# A minibinder against a cyanobacterial acylphosphatase

The starting design is a 91-residue minibinder that rests mainly its second and third helices against an acylphosphatase from Cyanobacteriota.

Target sequence: MEQIRAVIHGTVQGVGFRYHTCQTAQQLKVKGFVRNQPDATVEIVAMGTSDQLKALLHWAHQGPVGARVIGVETEPYVGSAHFDGFTIER

Starting binder: MSYEEKMEEIFEKYGIKASEETIGIFADDLIDAAKASETKEEVREKVEEYVRNNAGYFKEKDGVNIPYDDEGFVSDLTDLVWEELKRRRAQ

The predicted pose of the binder on its target:
């Protein structure tokens, strides 16, 4: 199991990015959360297998209809967190 | 009354059953979609686009039926979002 933090840049807030991310993560059985950040980006914290996380990030590079993703920055997540599923944080 | 509480009233008016969490996310997304709008017409366009694009996900994820093609619903959302944007800009 790996843990990552990804920051999504572009036209990514107000387009349903969080809802679509949550659906995709749940289908992939990835745990974690997604939230909007004050700098207009979307933050994803995700825990899963390498293959599951790669699939989630592949989707995040495209985003939902109405989004324009211009970059995805990924780093290992070093927080001590237990996730019971995948949630949207406000 | 807060923006989210006013959104709950709109959901109740149109018979939309949703958790407070779902209503909160919906309300936040609408503000984010419309936050750069300078006219009420622009707000309406952003509201229409958001609800049309996302109604399927609310149905699939939470069983929430968003009446995206109801003109009264869209108008009520537009009024609320426009007034809230004006309120925040005055702060």
């Amino acid at each position: 199991m790996e843990q990552i933090r990804a920051v999504i840049h572009g036209t990514v807030q107000g387009v349903g990015f969080r809802y679509h991310t949550c659906q995709t993560a749940q289908q992939l059985k990835v745990k974690g959360f997604v939230r909007n950040q004050p700098d207009a980006t979307v933050e994803i914290v995700a825990m899963g297998t390498s293959d599951q996380l790669k699939a989630l990030l592949h989707w995040a590079h495209q985003g939902p209809v109405g989004a324009r993703v211009i970059g995805v920055e990924t780093e290992p997540y070093v927080g001590s967190a237990h996730f019971d599923g995948f949630t949207i944080e406000r | 009354m807060s923006y989210e509480e006013k959104m709950e009233e709109i959901f109740e008016k149109y018979g939309i059953k949703a958790s407070e969490e779902t209503i909160g996310i919906f309300a936040d997304d609408l503000i984010d979609a419309a936050k750069a709008s300078e006219t009420k017409e622009e707000v309406r366009e952003k509201v229409e686009e958001y609800v049309r694009n996302n109604a399927g996900y609310f149905k699939e994820k939470d069983g929430v039926n968003i009446p995206y093609d109801d003109e009264g619903f869209v108008s009520d959302l537009t009024d609320l979002v426009w007034e809230e944007l004006k309120r925040r800009r005055a702060q």

On binder helix 2, Asp28 and Asp29 form salt bridges with target Arg90 and Arg18, respectively. Binder Ile25 lies against target Tyr19, Ile88 and Arg90, while binder Asp32, Ala33 and Lys35 meet the target loop containing Gln13 and Gly14. Helix 3 covers the target helix bearing Tyr19, His20 and Gln23, and helix 1 reaches target Arg90 through Glu4.

Every structure and binding change here is a computer prediction rather than a laboratory observation. Each step makes one or more swaps in the incumbent, the best binder so far, and is compared with it.

## The central faces of helices 2 and 3

Q: Step 1 changes Asn54 to Ser on binder helix 3. What happens?

A: The modelled interaction gets weaker. Asn54 hydrogen-bonds to target His20, and serine, though also polar, may be too short to do the same. The variant cannot be placed reliably on the target, so this remains an inference. Asn54 stays.

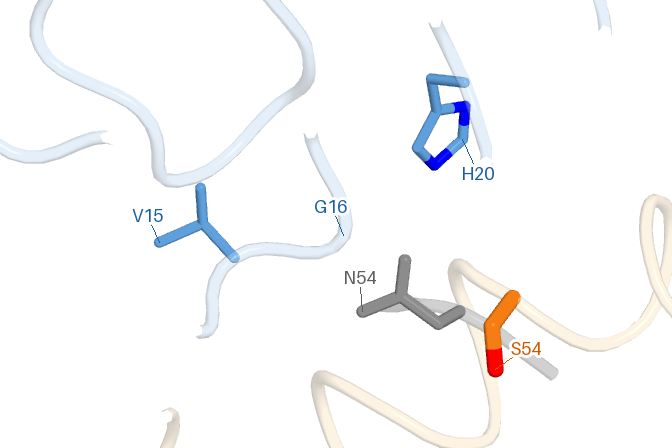
Asn54 to Ser, with the old side chain in gray, the new one in orange and target Val15, Gly16 and His20 in blue. Each close-up shows one of several predicted models, with close polar atoms joined by dashes; only those that persist from model to model count as bonds in the text.

Q: Step 2 changes Asp28 to Glu and Asp29 to Tyr on helix 2. How does the pair fare?

A: The modelled interaction becomes much weaker, with no dependable binding arrangement. Glutamate keeps the charge that pairs with target Arg90, whereas tyrosine replaces the partner of target Arg18 with a bulky neutral ring. That makes tyrosine the likelier cause, though the effects are not separated. Both swaps are dropped.

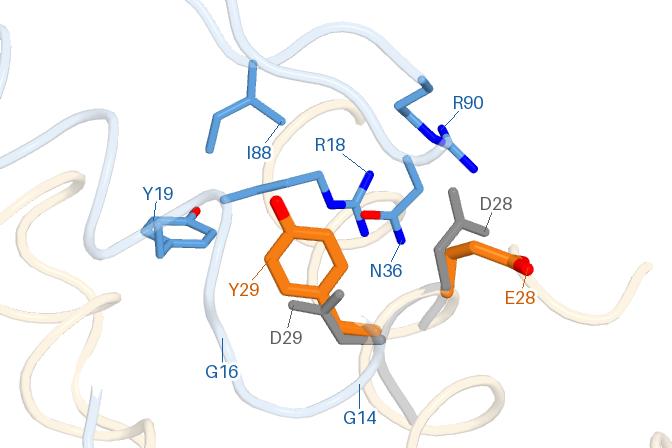
Asp28 to Glu and Asp29 to Tyr, laid onto the earlier design's pose near target Arg18, Tyr19 and Arg90.

Q: What follows from Ala33 to Gln, also on helix 2, in step 3?

A: A far weaker modelled interaction follows, and the binder's placement becomes uncertain. Ala33 sits against target Gly14. Glycine has no side chain and lets a helix approach closely, probably leaving room for a methyl group but not for glutamine. Alanine is retained.

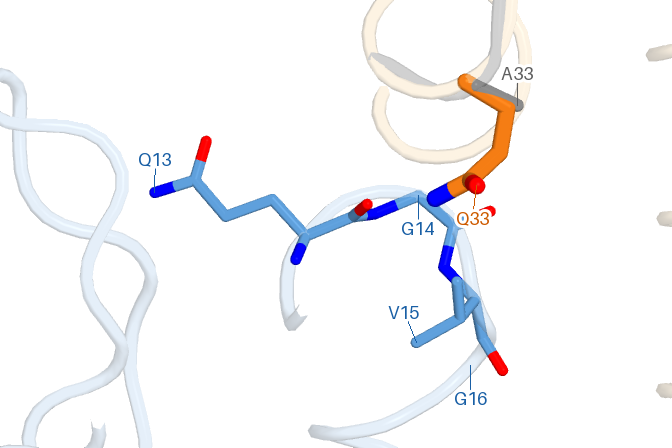
Ala33 to Gln, overlaid on the earlier design's pose beside target Gln13, Gly14, Val15 and Gly16.

## Around target Tyr19 and Arg90

Q: Step 4 combines Ile25 to Leu on helix 2 with Lys61 to His on helix 3. What is the result?

A: The modelled interaction gets stronger, and both swaps enter the incumbent. Leu25 meets target Tyr19, Ile88 and Arg90, just as isoleucine does. Lys61 lies against target Tyr19 and Cys22, whereas His61 only grazes target Cys22, Gln23 and Gln26. Binder Tyr57 also loses its hydrogen bond to target His20. Leucine's shape may fit better, but the contacts do not explain the gain or assign it to either swap.

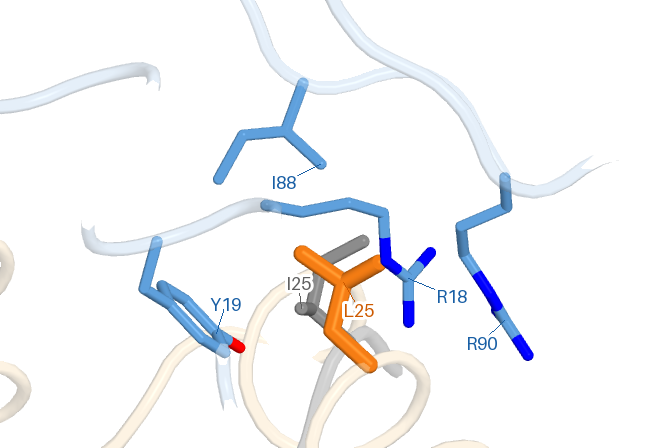
Ile25 to Leu among target Arg18, Tyr19, Ile88 and Arg90.

Q: In step 5, what does Glu4 to Asp do on helix 1?

A: It strengthens the modelled interaction, so Asp4 is carried forward. Either acid forms a salt bridge with target Arg90, and elsewhere binder Asp62 now settles against target Tyr19. The shorter acid may give up less freedom when it pairs with arginine.

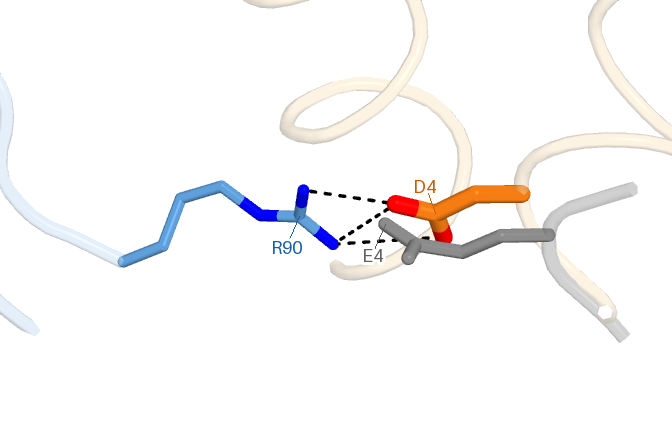
Glu4 to Asp beside target Arg90.

Q: Step 6 changes Tyr57 to Ala on helix 3. Which way does the prediction move?

A: The modelled interaction grows stronger, and Ala57 is kept. Tyrosine rests on target His20 and Gln23, while alanine rests on target Tyr19 and His20. Binder Asn54 gains a hydrogen bond to the backbone of target Val15, and binder Leu25 shifts its contact from target Arg90 toward Tyr19. Removing the ring may let the helix sit more snugly.

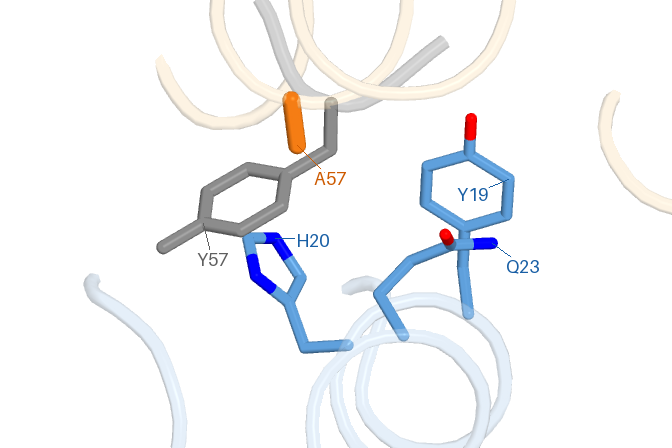
Tyr57 to Ala facing target Tyr19, His20 and Gln23.

Q: How does Leu25 to Trp on helix 2 fare in step 7?

A: The modelled interaction weakens sharply, so leucine stays. Tryptophan still touches target Tyr19 and Ile88, but binder Asp32 loses contact with target Gln13. Hydrogen bonds also disappear between the binder's Gly24 backbone and target Arg90, and between binder Asn54 and target Val15. Such scattered losses suggest that the large ring displaces the binder.

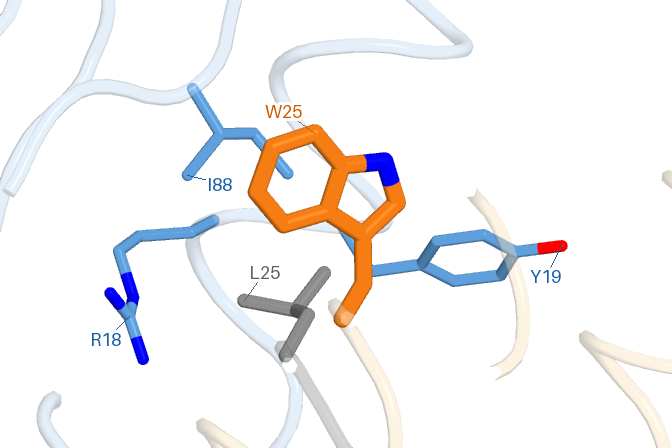
Leu25 to Trp beside target Arg18, Tyr19 and Ile88.

## The target's loops and arginines

Q: Step 8 changes Asp32 to Leu on helix 2. What is the effect?

A: The modelled interaction is about the same, and the incumbent stands. Leucine keeps the contact with target Gln13 but cannot hydrogen-bond to target Asn36. Binder Asp28 gains a salt bridge to target Arg18, binder Leu25 trades target Tyr19 for Arg90, and binder Asn54 loses its bond to target Val15. These changes may roughly cancel.

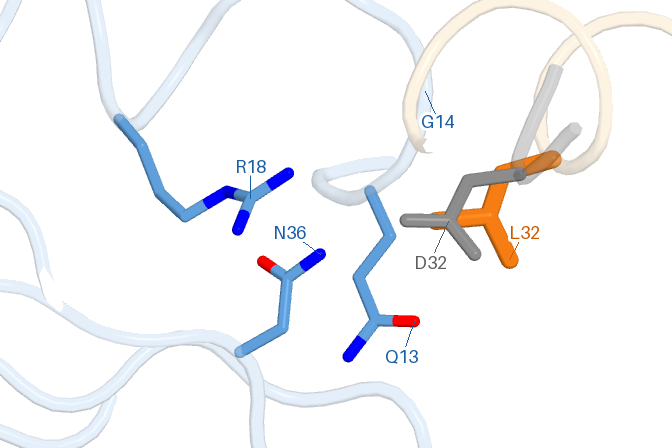
Asp32 to Leu near target Gln13, Gly14, Arg18 and Asn36.

Q: Step 9 pairs Asp29 to Leu on helix 2 with Asn53 to Met on helix 3. What happens?

A: The modelled interaction is much weaker, and neither swap is kept. In the incumbent, Asp29 pairs with target Arg18 and Asn53 touches target Val65; the variant has no trustworthy placement. Losing the charge at position 29 would explain both this step and step 2, although each includes a second swap.

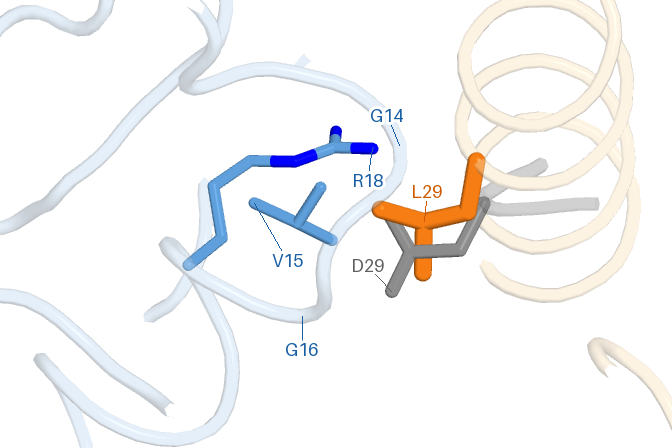
Asp29 to Leu beside target Gly14, Val15, Gly16 and Arg18.

Q: What comes of step 10, with Asp4 to Glu on helix 1 and Gly24 to Tyr on helix 2?

A: The modelled interaction strengthens, making this the new incumbent. Target Arg90 loses its salt bridge with Asp4 and its hydrogen bond with the Gly24 backbone, and neither new residue holds a lasting target contact. Binder Asp28, however, gains a salt bridge to target Arg18. The benefit therefore looks indirect, and this step alone cannot divide it between the swaps.

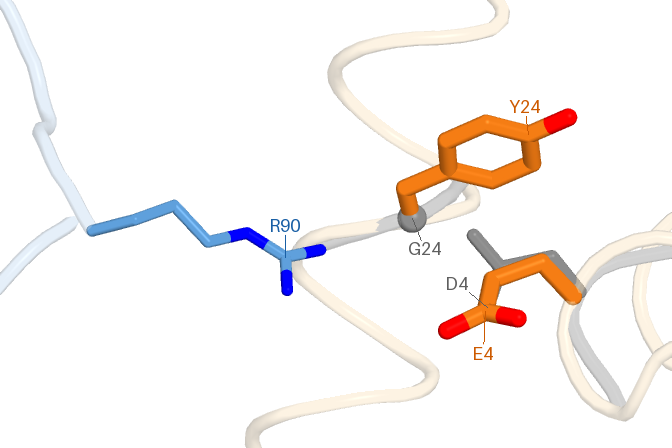
Gly24 to Tyr and Asp4 to Glu, shown with target Arg90.

Q: Step 11 makes Asn54 to Arg on helix 3 and Ile66 to Pro in a binder loop. How does it compare?

A: The modelled interaction gets far weaker, and both swaps are discarded. Arg54 bonds to the backbone of target Val15 and Val65 and touches target Gly16, but lacks asparagine's bond to target His20. Binder Asp29 gains a bond to the Gly16 backbone. Meanwhile binder Phe58 and His61 leave target Tyr19, and His61 also leaves target Gln23. Arginine may lever helix 3 away, or proline may distort the loop, although position 66 has no persistent target contact in either form.

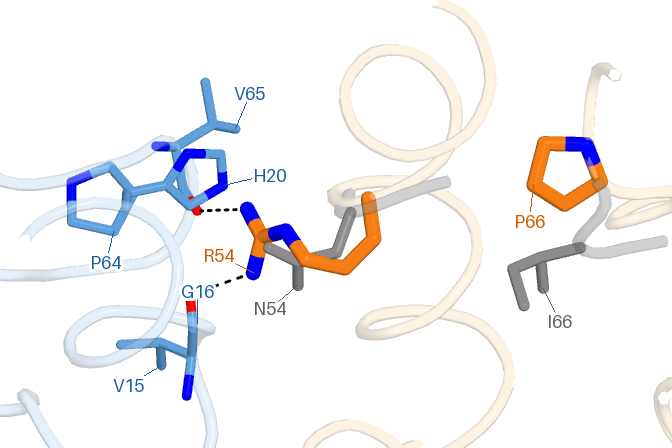
Asn54 to Arg and Ile66 to Pro, with target Val15, Gly16, His20 and Val65.

Q: Step 12 joins Ala33 to Gln on helix 2 with Ala57 to Ser on helix 3. What is the outcome?

A: The modelled interaction weakens greatly, so both alanines remain. They lie against target Gly14 and Tyr19, respectively, and the variant cannot be positioned with confidence. Gln33 alone causes a similar loss in step 3, so this says little about Ser57.

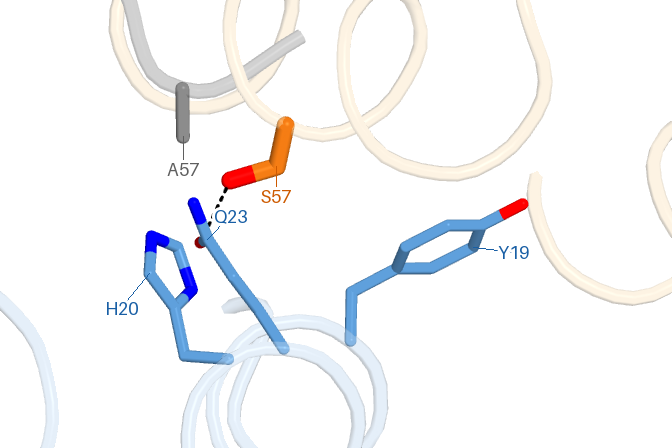
Ala57 to Ser near target Tyr19, His20 and Gln23.

Q: What does Tyr24 to Gly on helix 2 do in step 13?

A: It makes the modelled interaction weaker, and Tyr24 stays. Glycine brushes target Arg90 and binder Ala57 gains contact with target His20, but the salt bridge from binder Asp28 to target Arg18 is lost. This single swap shows that Tyr24 helps in the model without consistently touching the target. Flexible glycine tends to destabilize helices, so tyrosine may hold helix 2 in better shape.

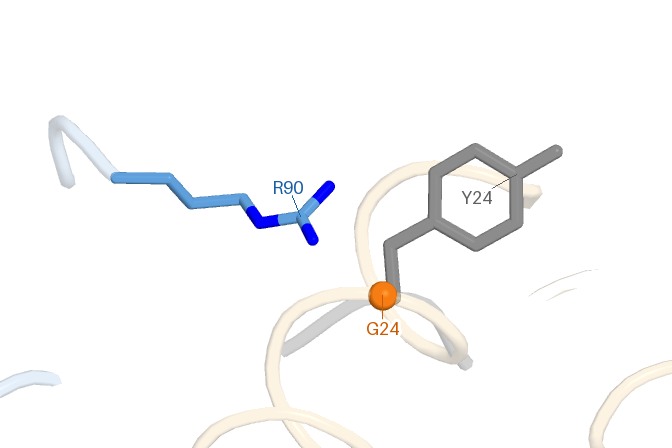
Tyr24 to Gly, shown with target Arg90.

## The target helix and the adjoining glycine loop

Q: Step 14 changes binder Thr22 to Phe on helix 2. What follows?

A: A stronger modelled interaction follows, and Phe22 joins the incumbent. Threonine makes no lasting target contact, whereas phenylalanine reaches target Tyr19, plausibly burying more of its ring. Binder Ala57 exchanges its packing against Tyr19 for a backbone hydrogen bond to it, and binder Asp29 loses contact with target Gly14.

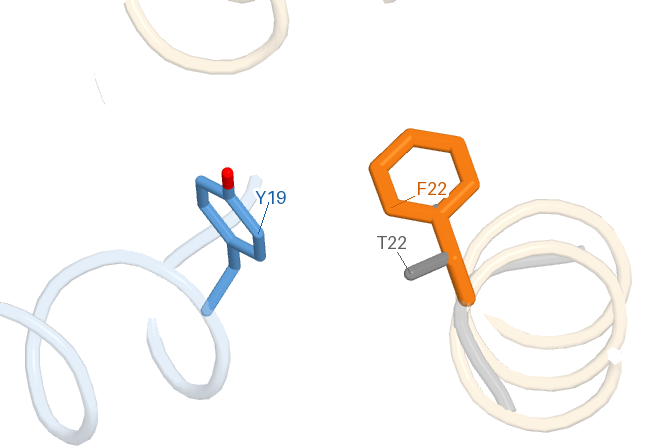
Thr22 to Phe beside target Tyr19.

Q: How do Phe22 to Tyr on helix 2 and Ala57 to Trp on helix 3 fare in step 15?

A: The modelled interaction becomes much weaker, and neither is adopted. Tyr22 still meets target Tyr19. Trp57 lies against target Tyr19 and His20 and hydrogen-bonds to His20, but alanine's backbone bond to Tyr19 is gone. Crowding at position 57 would agree with step 6, though the added hydroxyl at position 22 may also carry a cost.

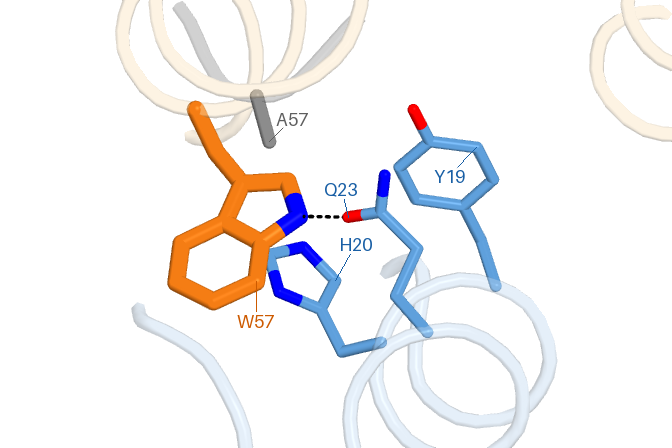
Ala57 to Trp facing target Tyr19, His20 and Gln23.

Q: Step 16 makes Glu4 to Gly on helix 1 and Ala33 to Val on helix 2. What results?

A: The modelled interaction is far weaker, with no reliable arrangement, so the incumbent holds. Glu4 has no stable target contact, while Ala33 abuts target Gly14. Branched valine probably crowds that spot, as glutamine seems to, although glycine could also loosen helix 1.

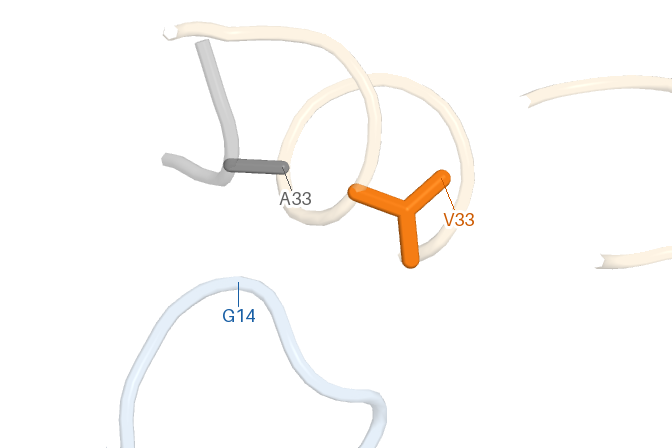
Ala33 to Val opposite target Gly14.

## Polar side chains along both helices

Q: In step 17, what is the effect of Asp32 to Gln on helix 2 with Asn53 to Leu on helix 3?

A: The modelled interaction hardly changes, and the swaps are not kept. Gln32 still touches target Gln13 but lacks aspartate's salt bridge to target Arg18 and hydrogen bond to target Asn36. Leu53 preserves the contact with target Val65. Binder Asn54 loses its bond to target Val15, while binder Leu25 and Asp29 gain contacts with target Arg18 and Gly14, respectively, perhaps compensating.

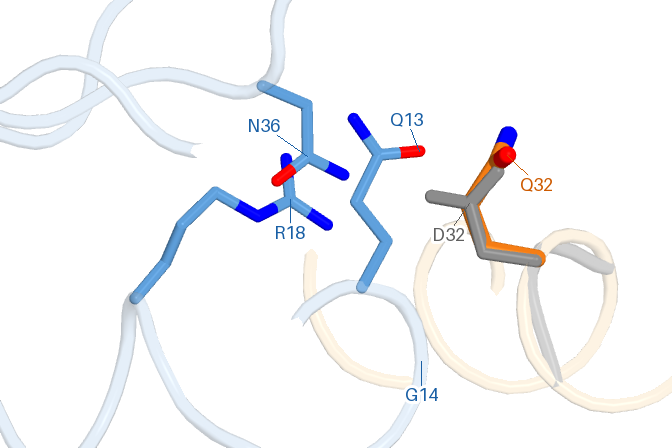
Asp32 to Gln near target Gln13, Gly14, Arg18 and Asn36.

Q: Step 18 changes His61 to Asp on helix 3. How does it compare?

A: The modelled interaction stays roughly level, and His61 remains. Either side chain rests against target Gln23, although with aspartate binder Ala57 loses its backbone bond to target Tyr19. This contact apparently does not need the histidine ring.

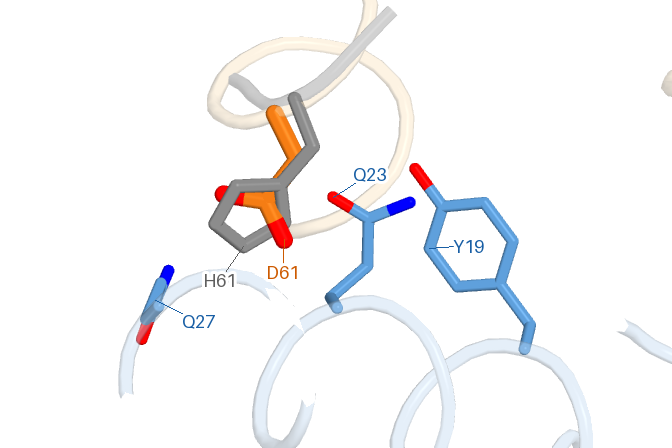
His61 to Asp near target Tyr19, Gln23 and Gln27.

Q: What happens with Asp28 to Tyr on helix 2 in step 19?

A: The modelled interaction gets much weaker, so Asp28 is retained. Its salt bridge with target Arg18 gives way to a glancing contact from tyrosine. With no accompanying swap, the loss belongs to this position, most likely because a neutral ring cannot complement arginine's positive charge as aspartate does.

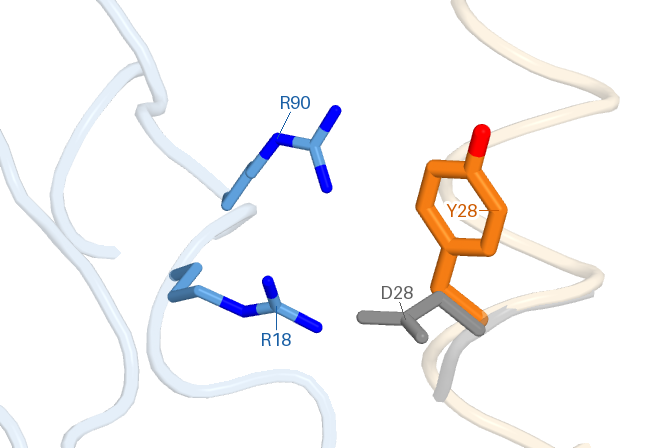
Asp28 to Tyr with target Arg18 and Arg90.

## What this target wants from a binder

The best design is the incumbent from step 14, whose modelled interaction is far stronger than that of the start and whose interface is predicted with confidence. It carries Thr22 to Phe, Gly24 to Tyr, Ile25 to Leu, Tyr57 to Ala and Lys61 to His, with position 4 back at glutamate.

Final binder: MSYEEKMEEIFEKYGIKASEEFIYLFADDLIDAAKASETKEEVREKVEEYVRNNAGAFKEHDGVNIPYDDEGFVSDLTDLVWEELKRRRAQ

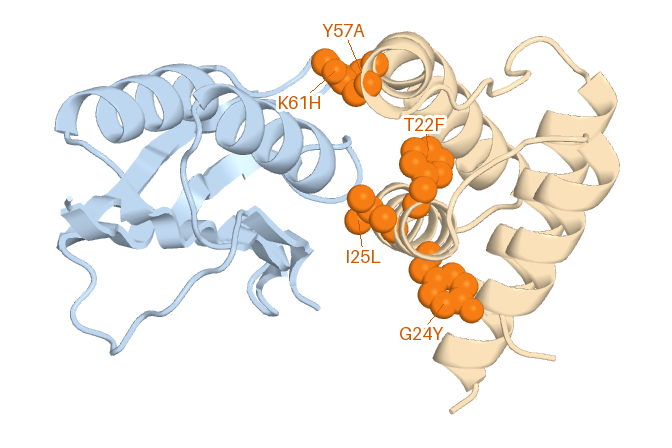
The whole final complex, with the target in pale blue, the binder in pale orange and the side chains that differ from the start as orange spheres.

The predictions favor acidic side chains at binder positions 28 and 29, facing target Arg18. The evidence is direct for Asp28 and comes from paired swaps for Asp29. They also favor a hydrophobic surround for target Tyr19, built from binder Phe22, Leu25 and Phe58, with Leu25 reaching target Ile88 as well. Phe58 is never varied, so its role rests on the structure alone.

Where the binder's helices approach the target closely, the predictions prefer alanine, at position 33 against target Gly14 and at position 57 beside target Tyr19. Asparagine suits position 54, where it bonds to target His20 and the Val15 backbone, and tyrosine does better than glycine at position 24. Binder positions 32, 53 and 61 tolerate some variation.

The changes to avoid, by these predictions, are removing the acids at 28 or 29, enlarging Ala33, putting tryptophan at 25 or a large ring at 57, and replacing Asn54 with serine or, less certainly, arginine. A larger side chain appears useful when it reaches uncovered target surface, as Phe22 does, and costly when it disturbs contacts that the rest of the binder already makes.